Engineer: The target is an N-acetyltransferase domain-containing protein from Pseudomonas: MDELVIRKISALAPQIRELEAQSVADGFRFLTRLIAEWESGANRFDQQGECFLGVFRNGRLIAVGGLSSDPFSEPGVGRLRRVYVARASRGRNVGKALVQQLLELASEHFRVVRLSTDTPEGAAFYLRCGFRPIQDEHATHMKSLVEIT

The starting binder is a nanobody, numbered sequentially: QVQLVETGGGLVQTGGSLRLSCKASGRTENIRAFGWFRQAPGKERDFVAKIGYFLGSTTYADSVKGRFTISRDNASNMVYLLMNNLKPEDTAVYYCAAKSLLRILLSGRQSTRYWGQGTQVTVSS

Co-folded model of the target and the binder:
């Protein structure tokens, strides 16, 4: 059975290291920072309104993404962070499904979600997720949320 | 599979109070929110209250704000609805609901919302 499941991550499993290695090969350091902050206790996405999700295909971790408060904004603004999809799993809407789930959860606590991306591919991806570009020192894209019941 | 069982319904006089309980069982590890809905005779099922699993945030229908309180106990997988200052308009079958994180099977089917069987609340004049 081929199955895609999105789950809350409350403890980092060793599989995160495989994603970290791929991300480093792509030139990114944010998963290395994620692991360091999680292991030290500095940031485990466990504050009010926060969560960290994983996407599993047949039990294998193939993507991650986090939701936090936006430290650069007033209360009620959230931020997507640490979004990464394994190279072999790109192009199958895995990233879109993950971001849509994060946005649905965010609508329970935040009115707006912001993010930063510094690649054309990332920008195009978030446009497809319904974000719009903005001019701001700390964020490149945003999406206003509608409360869902 | 998640099962939801409501208890605590009954007959109460106008101005009275009731507390509904909902026990969740089965594969509950991915539940992200619980809610209460109600259906009066001849009407559609209406939203009453929701509580987030991760965030603990609460949302209420305007008609019940200030009178009803939703709460939960994650350790026991229990959700409660405390209903104060009940009115005849609150008469309905009350349903517990749960929403889980997204799951996609190869068939494309998703299972994201579950319902209980309901419990009757009757508010007499």
């Amino acid at each position: 059975m081929d199955e895609l499941v999105i789950r809350k991550i409350s403890a980092l499993a060793p599989q995160i290291r495989e994603l970290e290695a791929q991300s480093v090969a792509d030139g990114f350091r944010f998963l290395t920072r994620l692991i360091a902050e999680w292991e030290s206790g500095a940031n485990r996405f466990d504050q009010q309104g926060e969560c960290f999700l994983g996407v599993f295909r047949n039990g294998r971790l193939i993507a991650v993404g986090g939701l936090s408060s936006d430290p650069f904004s007033e209360p009620g603004v959230g931020r997507l962070r640490r979004v990464y999809v394994a190279r072999a799993s790109r192009g199958r809407n895995v990233g879109k499904a993950l971001v849509q789930q994060l946005l649905e959860l965010a609508s329970e606590h935040f009115r707006v979600v912001r993010l930063s991306t510094d690649t054309p591919e990332g920008a195009a991806f978030y446009l497809r997720c319904g974000f719009r570009p903005i001019q701001d020192e700390h964020a490149t894209h945003m999406k206003s949320l509608v409360e869902i019941t | 599979q998640v099962q939801l069982v409501e208890t605590g319904g009954g007959l109460v006089q106008t101005g009275g109070s009731l507390r509904l309980s909902c026990k969740a069982s089965g594969r509950t590890e991915n539940i992200r929110a619980f809610g209460w809905f109600r259906q009066a005779p001849g009407k559609e099922r209406d939203f009453v209250a929701k509580i987030g699993y991760f965030l603990g945030s609460t949302t209420y229908a305007d008609s019940v704000k200030g009178r009803f309180t939703i709460s939960r106990d994650n350790a026991s997988n229990m959700v409660y609805l405390l209903m104060n200052n009940l009115k005849p308009e609150d008469t309905a079958v009350y349903y517990c609901a749960a929403k889980s994180l997204l799951r996609i099977l190869l068939s494309g089917r998703q299972s994201t919302r579950y319902w209980g069987q309901g419990t009757q609340v009757t508010v007499s004049s």

Analyst: However plausible they sound, all structures and binding effects here are predictions, not measurements.

Engineer: The first trial is R32G+R113Y, in the binder's CDR1 and CDR3. The starting design has no reliable placement, so neither arginine has known contacts. Is binding predicted to be more or less avid?

Analyst: Less avid, it seems. The variant has no reliable placement either, so contacts cannot explain why.

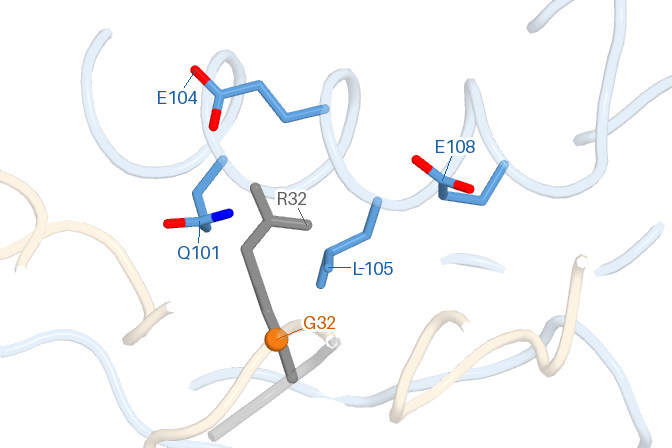
R32G near target Q101, E104, L105 and E108, with old side chains gray, new ones orange and target residues blue. The close-ups each come from a single predicted structure, whose polar contacts are dashed; some don't hold up in repeat predictions, and the text doesn't count them.

Engineer: Does F54L+L106G+Q110I, changing unplaced residues in CDR2 and CDR3, favor binding or disfavor it?

Analyst: The prediction disfavors it. Docking remains uncertain, and no single substitution can be blamed.

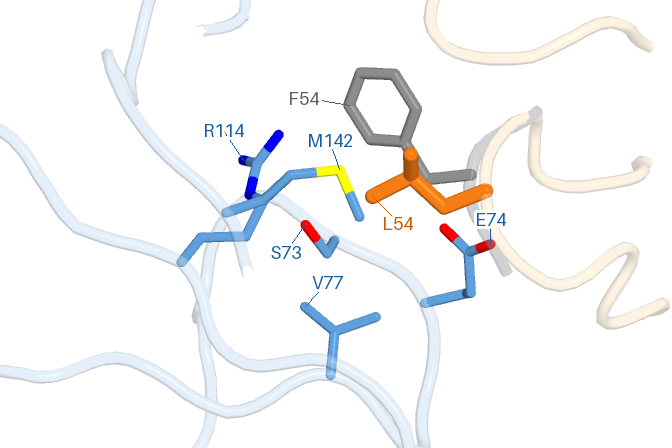
F54L near target S73, E74 and V77, with the old binder laid onto the new pose.

Engineer: R32Y+F54L+R103I changes one residue per CDR, again without known contacts. Is affinity enhanced over the parent sequence?

Analyst: No, it is predicted to be diminished. Trading two charges for hydrophobic side chains yields no dependable interface in this combination.

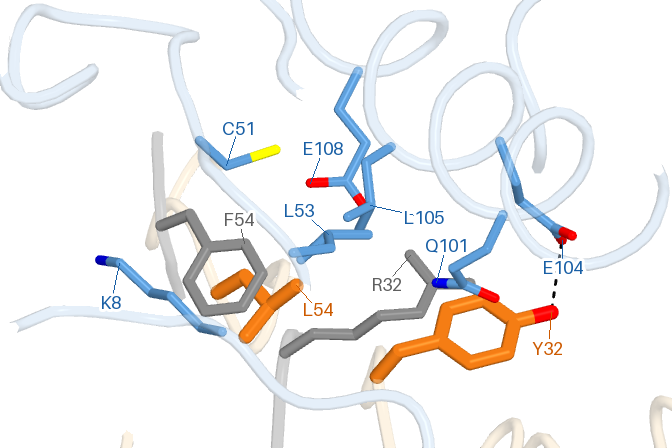
R32Y+F54L near target K8, L53, E104 and L105.

Engineer: Is R32Y+L106G, at two of those unplaced positions, expected to increase affinity?

Analyst: Yes, a large increase is expected, and this becomes the parent sequence. Binder Y32 hydrogen-bonds to E104 and rests against L105 on a target helix, while binder G106 pairs backbones with target D2. Tyrosine suits that mixed polar and greasy surface, and glycine may let CDR3 bend into place. Both appeared in losing combinations, so neither earns the credit alone.

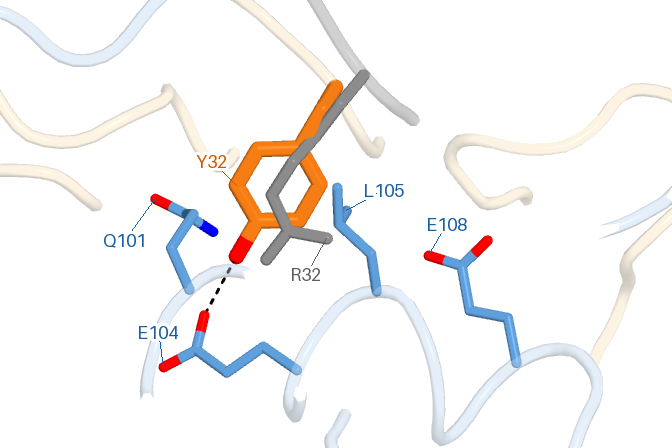
R32Y near target Q101, E104, L105 and E108.

Engineer: Next is S57K+R103W+L105M. Binder S57 hydrogen-bonds to target E108, R103 forms a salt bridge with target E3 and touches V5, and binder L105 lies against target M1 and E3. How does it compare with the parent sequence?

Analyst: It is predicted to bind far worse, with no settled placement. Tryptophan cannot keep the salt bridge and may be too bulky, though all three substitutions disturb contacts.

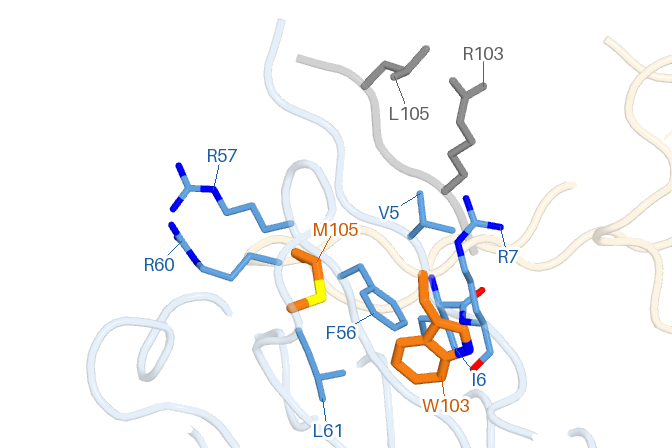
R103W+L105M near target V5, I6 and R7, laid onto the earlier design's pose.

Engineer: In N30K+Y53H+F54Y, binder N30 grazes target V5 and R7. Binder Y53 touches target K8 and L105, F54 covers target G49 to C51, L105 and E108, and both backbones hydrogen-bond to E108. Is binding worse or better?

Analyst: Far worse in the prediction, and the docking becomes unreliable. More polar rings may suit this patch poorly, or the lysine may repel target R7.

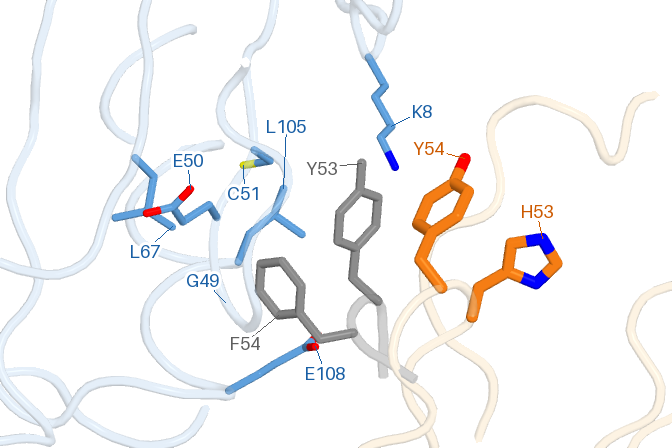
F54Y+Y53H near target K8, C51, L105 and E108, laid onto the earlier design's pose.

Engineer: L101V+L105P+S111N lies within CDR3. Binder L101 touches target I6, R7 and Q101, binder L105 touches target M1 and E3, and S111 has no lasting partner. Is binding more or less avid?

Analyst: Much less avid, the prediction suggests, with no trustworthy placement. Proline is a plausible culprit, since it stiffens the loop and removes a backbone NH, but it is not tested alone.

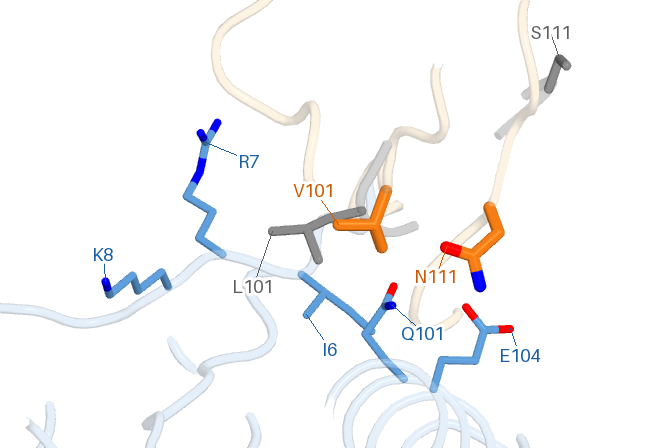
L101V+S111N near target I6, R7 and Q101, laid onto the earlier design's pose.

Engineer: R103I+R109L+S111R changes the binder arginine that meets target E3 and V5, plus two CDR3 residues without steady contacts. Does it favor binding?

Analyst: The prediction favors it, making this the parent sequence. Binder I103 pairs backbones with target L4 and leans on I6, while L109 and R111 find no steady partner. Binder R27 takes over the E3 salt bridge and Y32 gains contact with target Q101 and E104, although binder L102 loses target I6 and Q101. Isoleucine's liking for extended backbones may help CDR3 settle alongside the target chain.

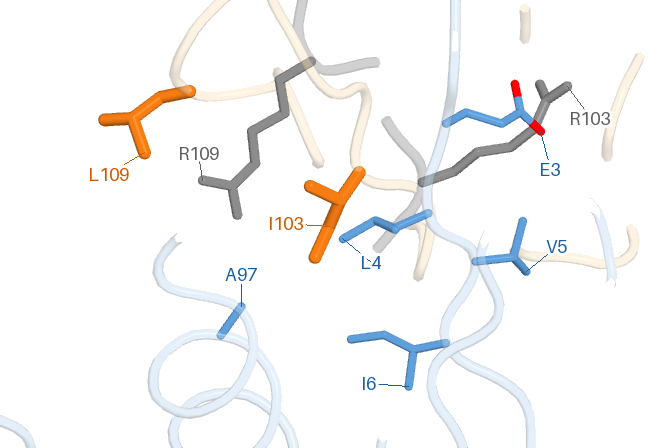
R103I+R109L near target E3, L4, V5, I6 and A97.

Engineer: In N30F+T59S+L105T, binder N30 brushes target V5, and T59 touches target E147. Binder L105 now pairs backbones with target D2 and rests on D2 and L4. Is affinity enhanced?

Analyst: No, it is predicted to be greatly diminished. Binder F30 contacts target V5 and S59 hydrogen-bonds to target E147, but T105 keeps only the backbone bond. Losing leucine's hydrophobic cover may outweigh those gains.

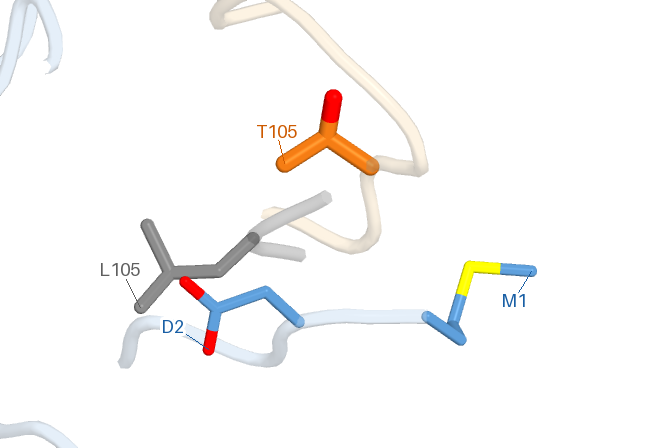
L105T near target M1 and D2, with the old binder laid onto the new pose.

Engineer: Y32D+L101F+L105A changes that leucine too. Binder Y32 touches target Q101, E104 and L105, while binder L101 pairs backbones with target I6 and touches I6 and Q101. Is an affinity increase expected?

Analyst: No, a large decrease is expected, with no clear docking. Aspartate probably repels target E104, phenylalanine may crowd I6, and alanine offers little packing.

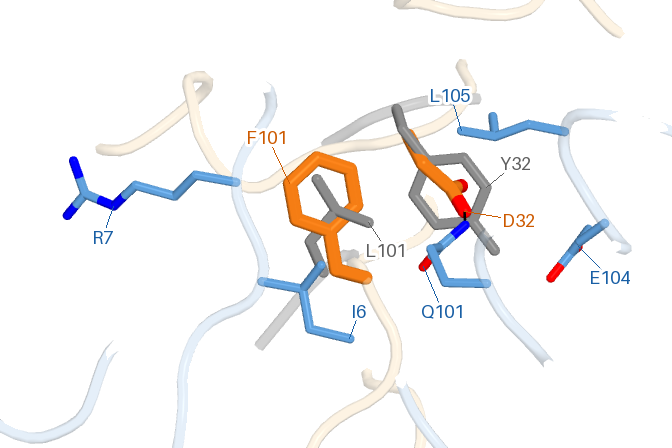
L101F+Y32D near target I6, Q101, E104 and L105.

Engineer: In L102F+I103L, binder L102 rests on target E3, and I103 meets target L4 and I6. How does binding compare with the parent sequence?

Analyst: It is modelled as far worse, and the placement becomes doubtful. Both positions stay hydrophobic, so shape probably matters, whether the added ring or the shifted branch.

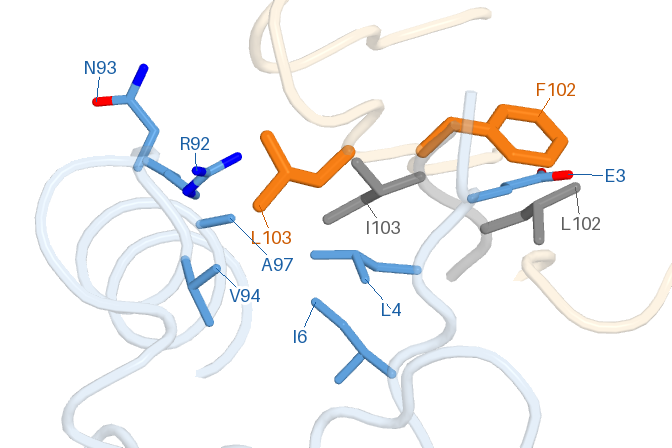
I103L+L102F near target E3, L4, I6 and A97.

Engineer: In G52R+F54K+L101M, binder G52 skims target E108, F54 covers the patch around target C51 and L105, and binder L101 meets target I6 and Q101. Is binding worse or better?

Analyst: Far worse, by prediction, with no dependable pose. Although acidic residues are nearby, two long cations may fit poorly where a glycine and a hydrophobic ring sat.

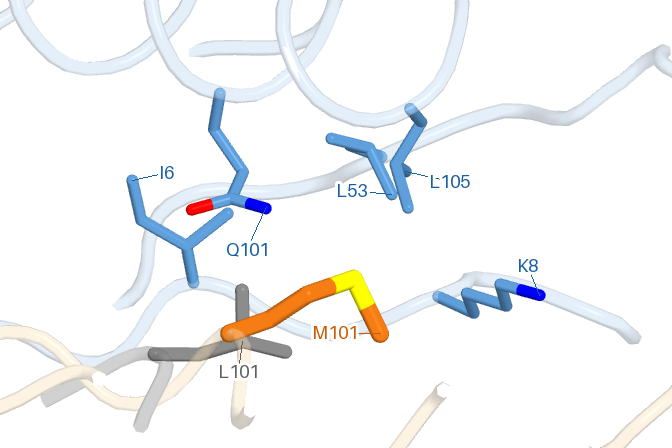
L101M near target I6, K8, L53, Q101 and L105.

Engineer: Y53S+F54H+L105E replaces both CDR2 aromatics on target L105 and the binder leucine on target D2 and L4. Is binding more or less avid?

Analyst: The prediction says much less avid, and no placement is convincing. Hydrophobic surface is removed from two regions, and glutamate beside target D2 probably adds repulsion.

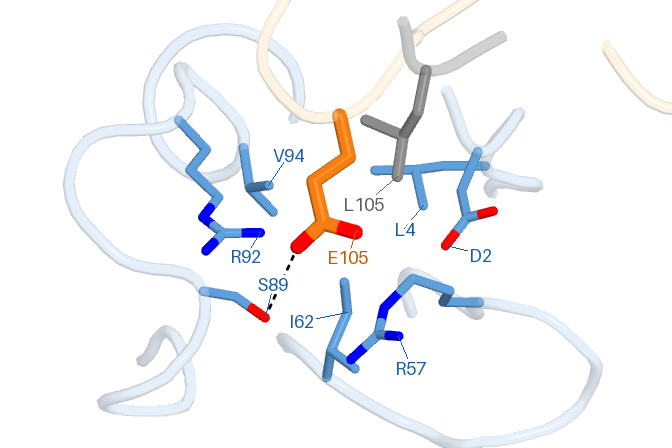
L105E near target D2, L4, R57 and R92.

Engineer: In G52E+S57Y+L105H, binder G52 skims target E108, S57 touches and hydrogen-bonds to it, and binder L105 holds target D2 and L4. Is binding favored?

Analyst: It is strongly disfavored in the prediction. The binder shifts: E52 has no steady partner, Y57 meets target Q48, and H105 touches only target M1. Binder K50 and K99 gain salt bridges to target E108, but Y32 loses packing on target Q101 and E104. Those bridges apparently cannot offset the lost packing and backbone pairing.

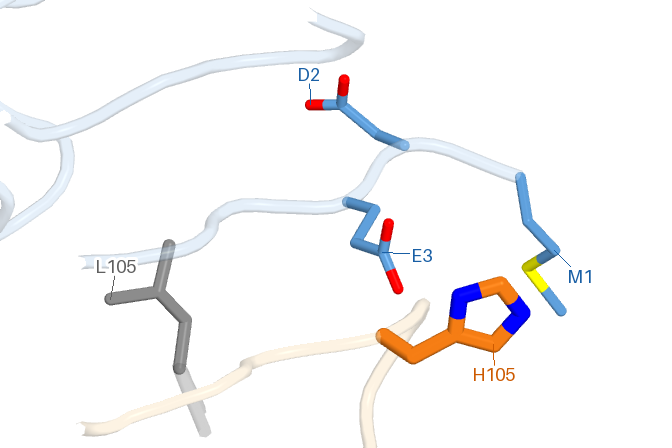
L105H near target M1, D2 and E3, with the old binder laid onto the new pose.

Engineer: In G52N+L101V+G108P, binder G52 again only skims target E108, L101 meets target I6 and Q101, and binder G108 has no steady contact. Is affinity enhanced?

Analyst: Yes, it is predicted to be enhanced, and this becomes the parent sequence. The pose shifts, with binder N52 hydrogen-bonding to target E108 and K50 forming a salt bridge there. Binder V101 keeps its packing without the backbone bond, and P108 brushes target N93. Binder N30 bonds to target E3, though binder E29 comes unfavorably close to it and some contacts with target E104, I148 and T149 go. A neutral donor plausibly suits E108, and proline may steady CDR3, but neither is isolated.

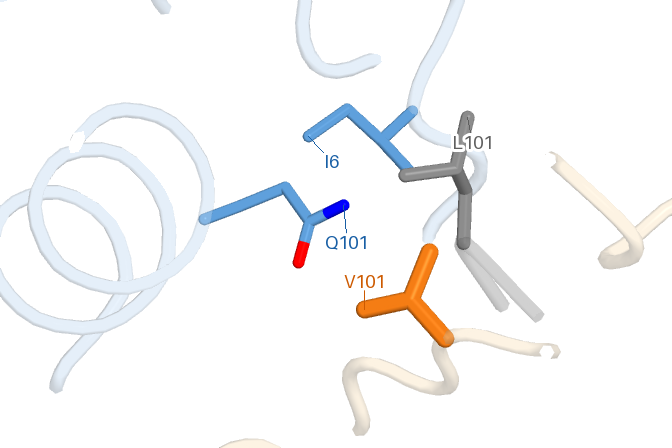
L101V near target I6 and Q101.

Engineer: In Y53E+F54L+G56N, binder Y53 and G56 only graze target K8, while F54 now covers target I6, R7, L53, Q101 and L105. Is an affinity increase expected?

Analyst: No, essentially no change is expected, so the parent sequence stays. Binder L54 covers much the same patch, and E53 and N56 still just graze K8. Binder N30 trades target E3 for the L4 and I6 backbones. In this pose, leucine seems an adequate substitute for the ring.

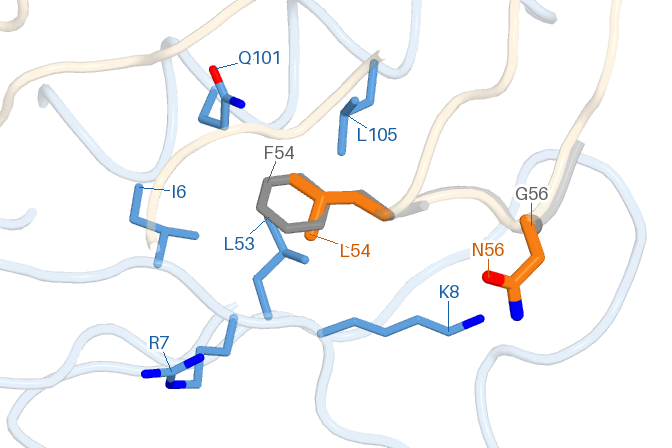
F54L+G56N near target R7, K8, L53, Q101 and L105.

Engineer: F54Y+K99N+R113G changes that phenylalanine and two CDR3 residues. Binder K99 forms a salt bridge with target E104, and both K99 and R113 hydrogen-bond to the target's T149 backbone. How does it compare with the parent sequence?

Analyst: It is predicted to bind worse. Binder Y54 keeps the packing and adds hydrogen bonds to target I6 and K8, but N99 and G113 have no steady partners. Losing two cations beside an acidic surface probably outweighs the gain.

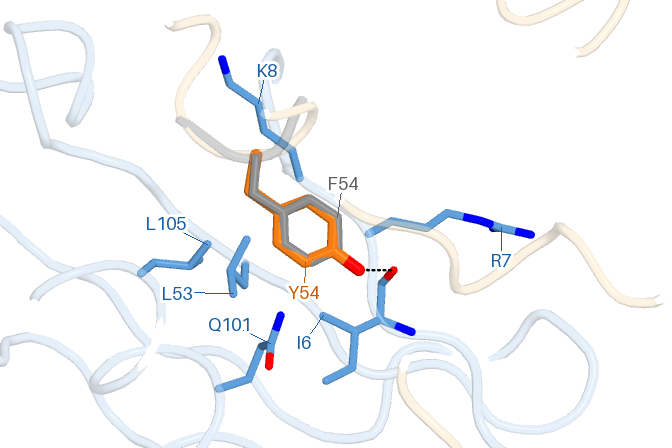
F54Y near target I6, R7, K8, L53 and L105.

Engineer: Which design is best overall?

Analyst: The one carrying R32Y+G52N+L101V+R103I+L106G+G108P+R109L+S111R, predicted to bind far better than the start, with a confident interface: QVQLVETGGGLVQTGGSLRLSCKASGRTENIYAFGWFRQAPGKERDFVAKINYFLGSTTYADSVKGRFTISRDNASNMVYLLMNNLKPEDTAVYYCAAKSVLIILGSPLQRTRYWGQGTQVTVSS

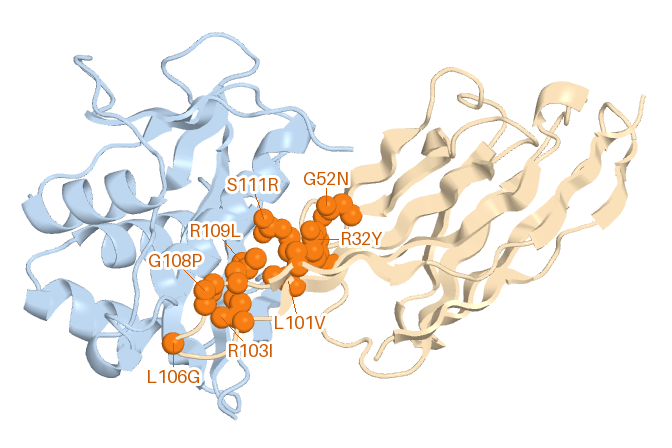
The final complex, with the target pale blue, the binder pale orange and substituted side chains as orange spheres.

Engineer: What does this target want from a binder?

Analyst: The predictions favor a CDR3 that pairs backbones with the target's N-terminus: binder I103 with L4, and binder L105 with D2, followed by G106 bonding to target R92. They favor hydrophobic side chains at binder 54, 101 and 103, covering target I6 and its surroundings, and tyrosine at 32 against the helix bearing Q101, E104 and L105.

Target acids are best met by cations or neutral donors: binder R27 and N30 at E3, K99 at E104, and K50 and N52 at E108. Binder R111 and R113 add hydrogen bonds to target Q101 and T149.

The predictions argue against replacing binder L105, placing acids at 32 or 52, reshaping 102 and 103 together, or removing K99 and R113. Since substitutions always come in groups, these are leanings rather than proven single-residue effects.